Shaping a minibinder against SdhE

SdhE is a small FAD assembly factor, and the version targeted here comes from Alphaproteobacteria. The binding site is mostly helical, with aromatic and aliphatic side chains bordered by charged and polar ones.

Target sequence: MQDRETRIKQLRYRAWRRGFREHDFLMGTFADQHLATASEADLGAFEALLDQADWDVYYWIVGQVPVPDRFQSPVMDRLQALSFTVETIRQTS

Starting minibinder, 67 residues long: SRAAKEARLRKSKKFRKTLKAYLKQFKREKASGDEELYKMAKRQEEFAKKLLKAVKRIIRELERELA

Structure prediction before any mutation:
């Protein structure tokens, strides 16, 4: 069993290395801001997203593909809200 | 509504703070000597700079409307 602090550091590292700029930013920013105080359920939900195919997760987050029921979570809600904020800012510029 | 504009202003200021912190971090990472980290930090710095410029404009407009 990996201790919590080490697990969070590894999740934060993984989050920033998804392979394309916006997905890196969304996952990495979420991890930096939320994982240190996340519930065990939310840590697990985030880790499960990192284990999925990156393009599938990205399209769920940006709202182009419906989120499968098993990935519905407060983590997904916050990622979608962050994605909406980023997109709104980009369109305003 | 005024309440909606105030909420957007608070959210925008929080995001501006986050972007400024990341720009400092990316600058340090570019100076690290790690080639892969440099490439990632440079791309993310460029993205964060664009977002920061845009959110600063949004904040200025909201403050003017709420004055």
């Amino acid at each position: 069993m990996q201790d919590r602090e080490t697990r969070i550091k590894q999740l934060r590292y993984r989050a920033w290395r998804r392979g394309f700029r916006e997905h890196d930013f969304l996952m990495g920013t979420f991890a930096d801001q939320h994982l240190a105080t996340a519930s065990e359920a939310d840590l697990g939900a985030f880790e499960a997203l990192l284990d999925q195919a990156d393009w599938d997760v990205y399209y769920w987050i940006v709202g182009q593909v419906p989120v499968p029921d098993r990935f519905q979570s407060p983590v997904m809600d916050r990622l979608q809200a962050l994605s909406f904020t980023v997109e709104t800012i980009r369109q305003t510029s | 509504s005024r309440a909606a504009k105030e909420a957007r202003l608070r959210k925008s200021k929080k995001f501006r703070k986050t972007l400024k912190a990341y720009l400092k971090q990316f600058k340090r990472e570019k100076a690290s000597g790690d080639e892969e980290l440099y490439k990632m930090a440079k791309r993310q710095e460029e993205f964060a700079k664009k977002l920061l410029k845009a959110v600063k404009r949004i904040i200025r407009e909201l403050e003017r409307e709420l004055a």

The binder faces SdhE with two helices. Each candidate carries one or more replacements and is compared with the parent sequence, meaning the best design so far. All structures and outcomes here are computed predictions, not laboratory measurements.

The first candidate makes three replacements in the binder's second helix: Q44P, F47W and A54E. In the parent, Q44 touches target W16 and hydrogen-bonds to the R21 backbone, F47 rests against target R21, E22, F25 and R90, and A54 meets target S93. The candidate underperforms in silico, with no reliable binding pose. Proline may disrupt the helix, though any of the three could be responsible.

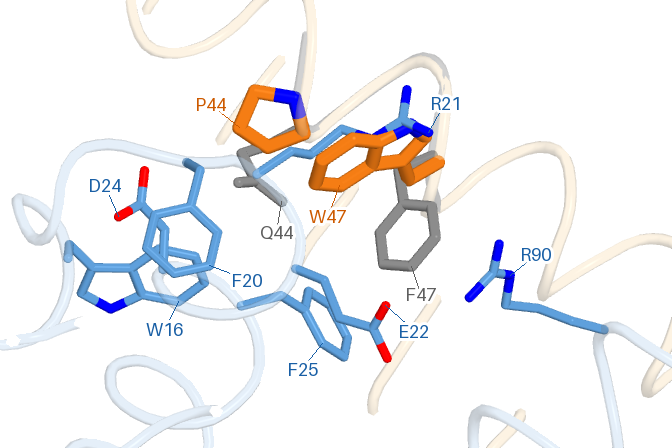
F47W and Q44P are overlaid on the parent's pose, with old side chains in gray, new ones in orange and target residues, including W16, R21 and F25, in blue. Each close-up shows one of several predicted models, with close polar atoms joined by dashes; only those that persist from model to model count as bonds in the text.

Next, F47W is paired with R57E, which reverses the charge of a second-helix residue touching target S93. The pair is predicted to bind more weakly. Its placement on SdhE is uncertain, and the effects of the larger ring and the new charge cannot be separated.

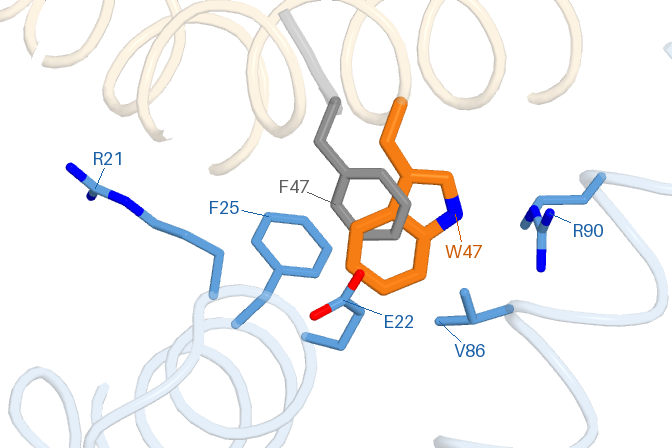
F47W is shown beside target R21, E22, F25, V86 and R90.

Candidate three combines K11F, L51D and A54E. K11, in the first helix, has no lasting target contact, while L51, in the second, nestles among target F25, V86, I89 and R90, and A54 touches S93. These replacements are expected to reduce affinity. No dependable pose emerges, plausibly because burying aspartate in a largely hydrophobic patch means stripping water from a charge.

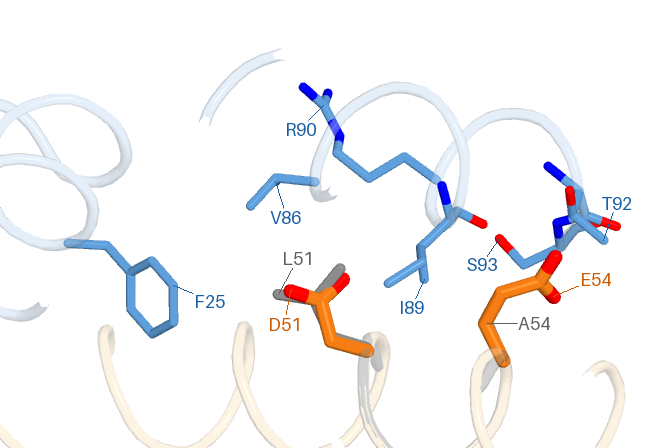
L51D and A54E are overlaid on the parent's pose near target F25, V86, I89 and S93.

The fourth candidate carries F15V, Y22N and R43E. On the first helix, F15 contacts target F25 and I89, and Y22 lies against target W16, T29 and D32, hydrogen-bonding to D32. R43, on the second, only grazes target R21. The set is predicted to destabilize the complex. The pose is unresolved, but shrinking two aromatic residues probably removes useful packing surface.

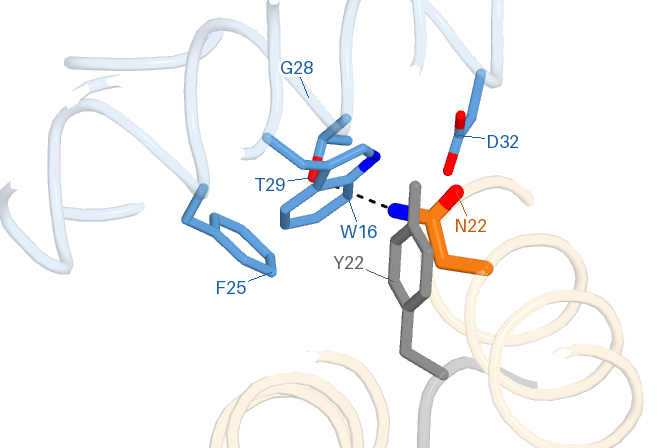
Y22N appears with target W16, F25, T29 and D32.

In candidate five, K11L changes a position with no stable target partner, while Y22A removes the ring and hydroxyl that meet target W16, T29 and D32. It underperforms in silico and cannot be placed reliably. The lost tyrosine contacts are the likelier cause, although that replacement is not tested alone.

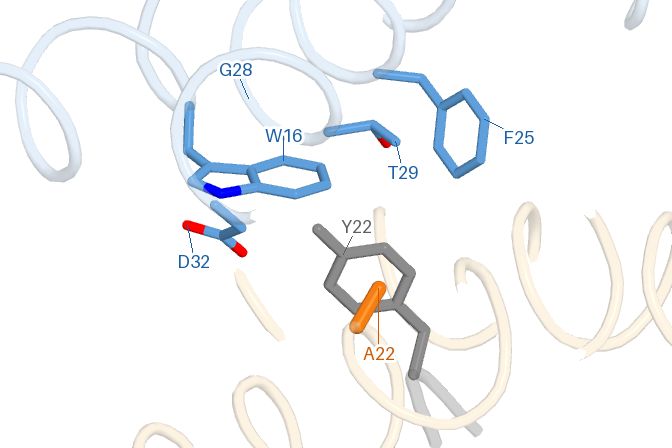
Y22A is drawn against target W16, F25, T29 and D32.

Candidate six brings together F15P, F47W and V55A. Both original phenylalanines touch target F25, and V55, in the second helix, joins F15 against target I89. Predicted binding is weaker, and the binding geometry is unclear. A proline in the first helix, extra bulk at 47 or reduced packing could each contribute.

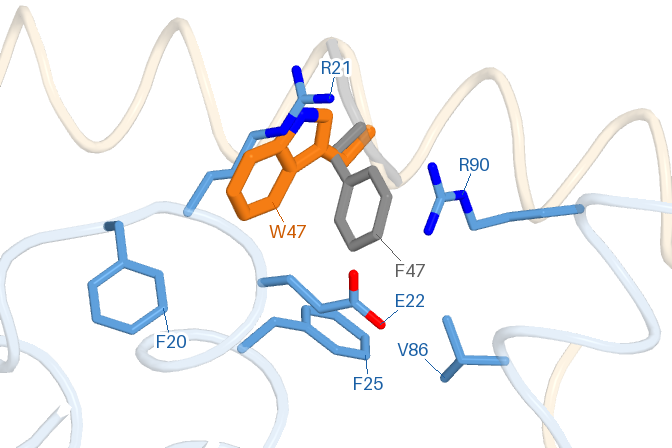
F47W is superimposed on the parent's pose among target R21, E22, F25 and R90.

The seventh candidate is F47W alone, changing the ring that sits among target R21, E22, F25 and R90. This single replacement is expected to reduce affinity. No trustworthy pose results, but the larger indole ring may simply not fit where a phenyl ring does. It could also account for some of the loss in the earlier candidates that contain it.

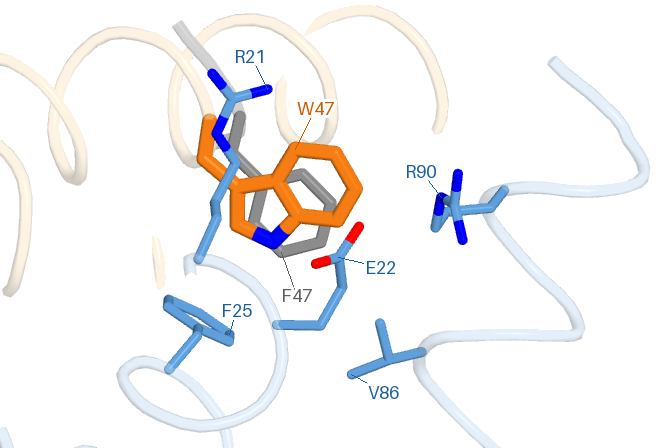
Target R21, E22, F25, V86 and R90 surround F47W.

Candidate eight pairs F15L, at the contact with target F25 and I89, with R57Q, at the contact with target S93. Together they are predicted to destabilize the complex. Without a settled pose, the contacts offer no explanation. Leucine keeps position 15 hydrophobic, so its shape or the lost arginine may matter.

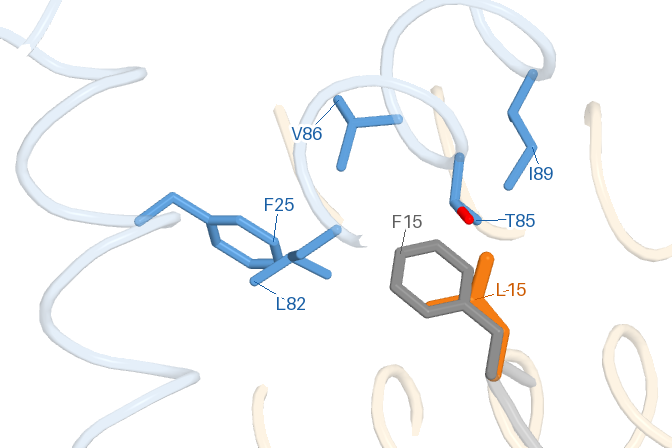
F15L is overlaid on the parent's pose beside target F25, L82, T85, V86 and I89.

Y22Q and F47N make up candidate nine, putting amides in place of the ring beside target W16 and D32 and the ring beside target R21 and F25. The model predicts weaker binding and finds no convincing arrangement. Small polar groups probably cover these surfaces poorly, though the blame cannot be divided.

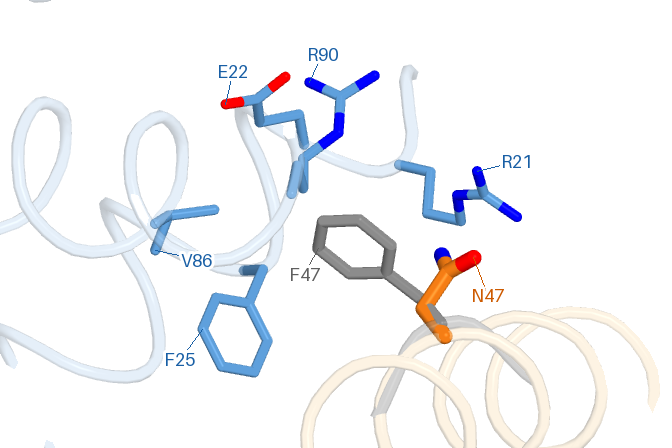
F47N is placed on the parent's pose near target R21, E22, F25 and R90.

Candidate ten has one replacement, K50S, at a second-helix lysine with no persistent target contact. It outperforms the parent in silico. Serine makes no persistent contact either, so direct interactions do not explain the gain. K50S is carried forward in the new parent sequence.

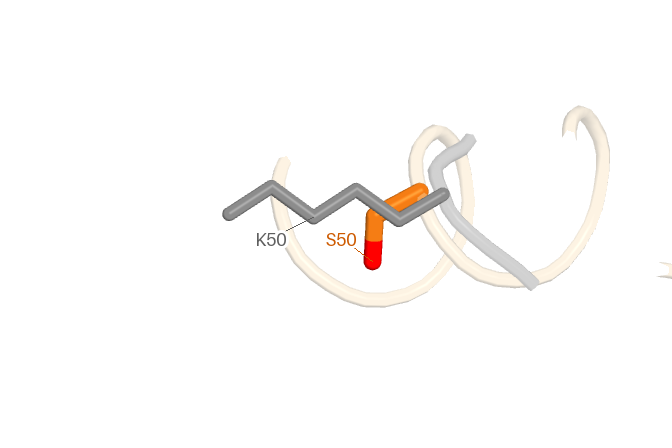
K50S is shown with no target residue close enough to draw.

The eleventh candidate introduces F15M and Y22P into the first helix, where F15 touches target F25 and I89 and Y22 engages target W16, T29 and D32. It is predicted to bind far more tightly, and both replacements join K50S in the parent sequence.

M15 retains the contact with I89 and P22 only the one with W16. Elsewhere, binder M40 now reaches target R17, and binder R43 meets target G19 and F20. Binder F47 leaves target R21, while Q44 gives up its W16 packing and R21 backbone bond, and now hydrogen-bonds to target D24 and the W16 backbone. Flexible methionine or helix-bending proline may let the binder settle differently, but neither can be credited alone.

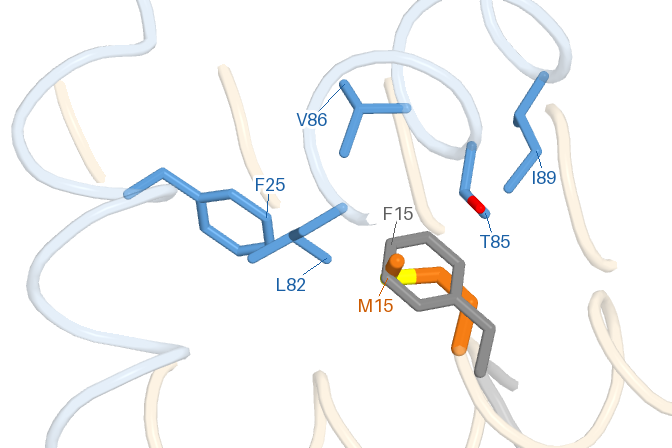
F15M is shown with target F25, L82, T85, V86 and I89.

Candidate twelve combines T18N and L51W. T18, in the first helix, hydrogen-bonds to target Q33, and L51 sits against target F25, V86 and I89. The pair is expected to reduce affinity sharply. No reliable pose remains. Tryptophan may overfill the space that leucine occupies, and disturbing the Q33 bond could add to the cost.

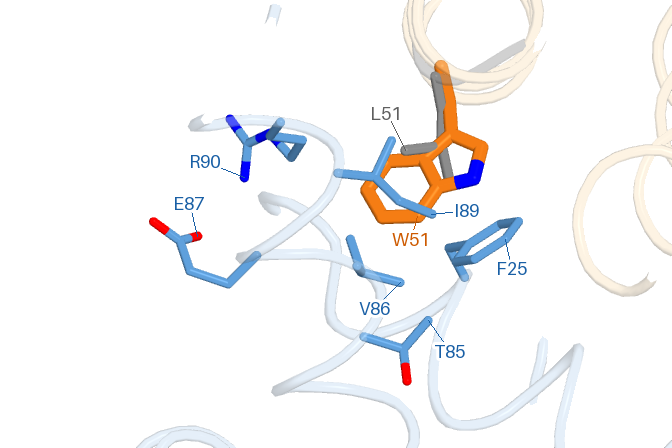
L51W is overlaid on the parent's pose among target F25, V86, I89 and R90.

In candidate thirteen, E29P replaces a first-helix glutamate that forms a salt bridge with target R17, and I58E replaces a second-helix isoleucine touching target I89 and T92. It underperforms in silico by a wide margin, with its position on SdhE undetermined. Proline cannot keep the salt bridge, and glutamate is a poor partner for nonpolar I89, so either could explain the loss.

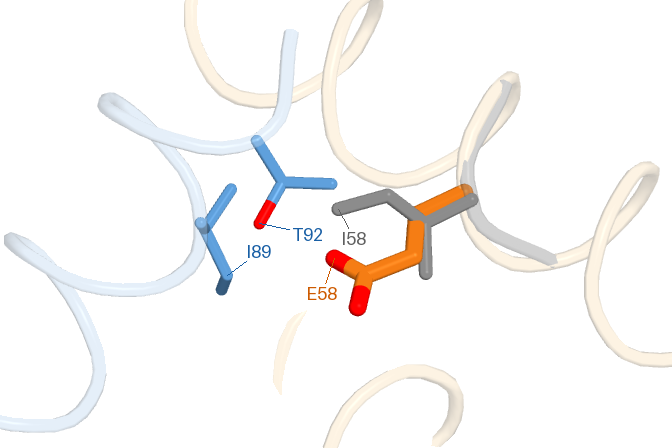
I58E is superimposed on the parent's pose next to target I89 and T92.

Candidate fourteen makes M15F and V55A, changing two residues that both contact target I89. The combination is predicted to bind more weakly. F15 reaches target F25, T85, V86 and I89, while A55 only brushes I89. Binder R43 moves from target G19 and F20 to R21, binder F47 and L51 regain target R21 and R90 respectively, and binder T18 loses its bond to Q33. Broader contact at 15 is not enough here, perhaps because the rigid ring shifts the helix or because alanine leaves a gap.

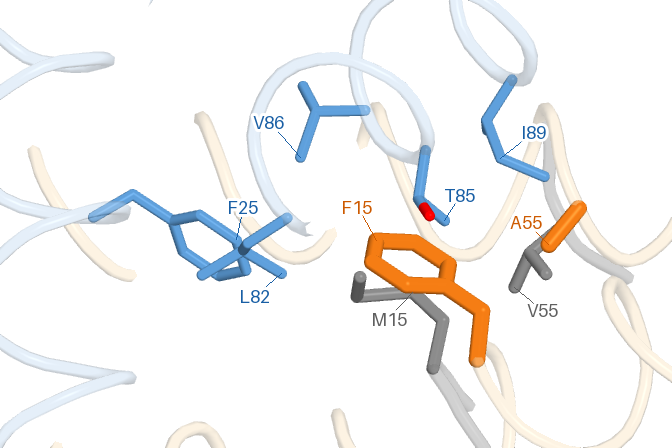
M15F and V55A appear beside target F25, T85, V86 and I89.

Candidate fifteen carries P22Y, Q44H and I58L. In the parent, P22 touches target W16, Q44 lies against target D24 and hydrogen-bonds to it and the W16 backbone, and I58 meets target I89 and T92. These replacements are predicted to stabilize the complex, and all three enter the parent sequence.

Y22 covers target W16, F25, T29 and D32 and restores the D32 hydrogen bond. H44 keeps glutamine's interactions and adds packing against W16, while L58 keeps isoleucine's partners. The contact shifts at binder T18, R43, F47 and L51 recur from candidate fourteen, so they alone are unlikely to explain the gain. Having both new rings against W16 may help, although no replacement is isolated.

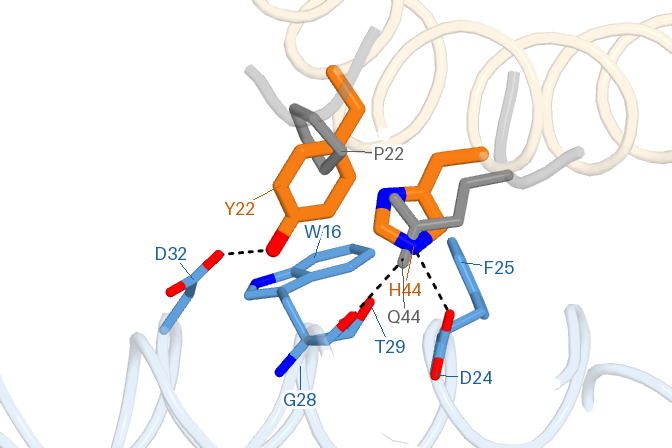
P22Y and Q44H are drawn with target W16, D24, F25, T29 and D32.

Candidate sixteen is V55A alone, trimming a side chain that rests on target I89. Predicted affinity is essentially unchanged, and the parent keeps valine. Alanine still contacts I89, and binder E36 gains a hydrogen bond to target Y13 and a salt bridge with target R17. This tolerance hints that M15F is the costlier replacement in candidate fourteen, though the parents differ.

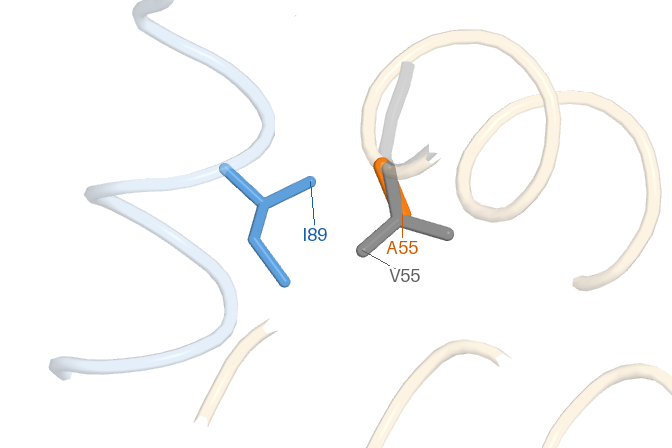
V55A is shown next to target I89.

The best design overall is candidate fifteen, which is predicted to bind far more tightly than the starting sequence and has a confidently modelled interface. Its net replacements are F15M, Q44H, K50S and I58L, with position 22 back at tyrosine.

Final sequence: SRAAKEARLRKSKKMRKTLKAYLKQFKREKASGDEELYKMAKRHEEFAKSLLKAVKRLIRELERELA

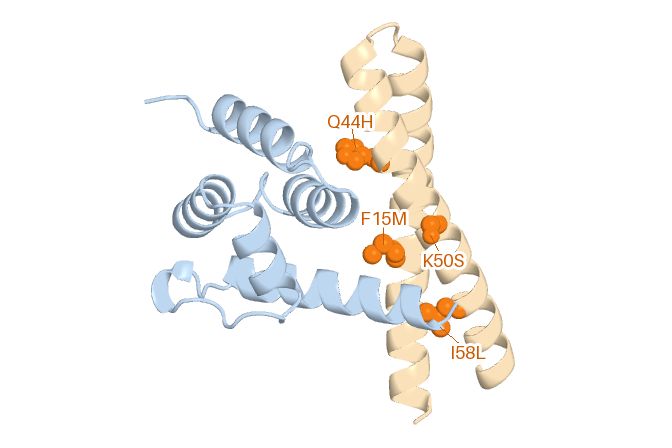
The whole final complex shows SdhE in pale blue and the binder in pale orange, with side chains that differ from the start as orange spheres.

The predictions favor a binder that covers target F25 and I89 with well-fitted hydrophobic side chains. Binder M15 and L51 touch both, L19 and F47 contact F25, and A54, V55 and L58 line up along I89. Phenylalanine is preferred to tryptophan at 47, while 55 accepts valine or alanine in the final design. Methionine at 15 and leucine or isoleucine at 58 look suitable, though that evidence comes from combined replacements.

Around target W16, the favored design uses rings: binder F26 supplies packing, while Y22 and H44 both pack and hydrogen-bond, to target D32 and D24 respectively. Tyrosine at 22 is not indispensable, since proline there accompanies a large predicted gain. At the polar edges, binder R43 forms a salt bridge with target D24 and binder R8 hydrogen-bonds to target T92. Serine is favored over lysine at 50, for reasons the contacts do not reveal.

The clearest thing to avoid, by these predictions, is tryptophan at 47. With less certainty, because other replacements accompany them, they also disfavor tryptophan at 51, acidic residues at 51 or 58, and alanine or amides at 22.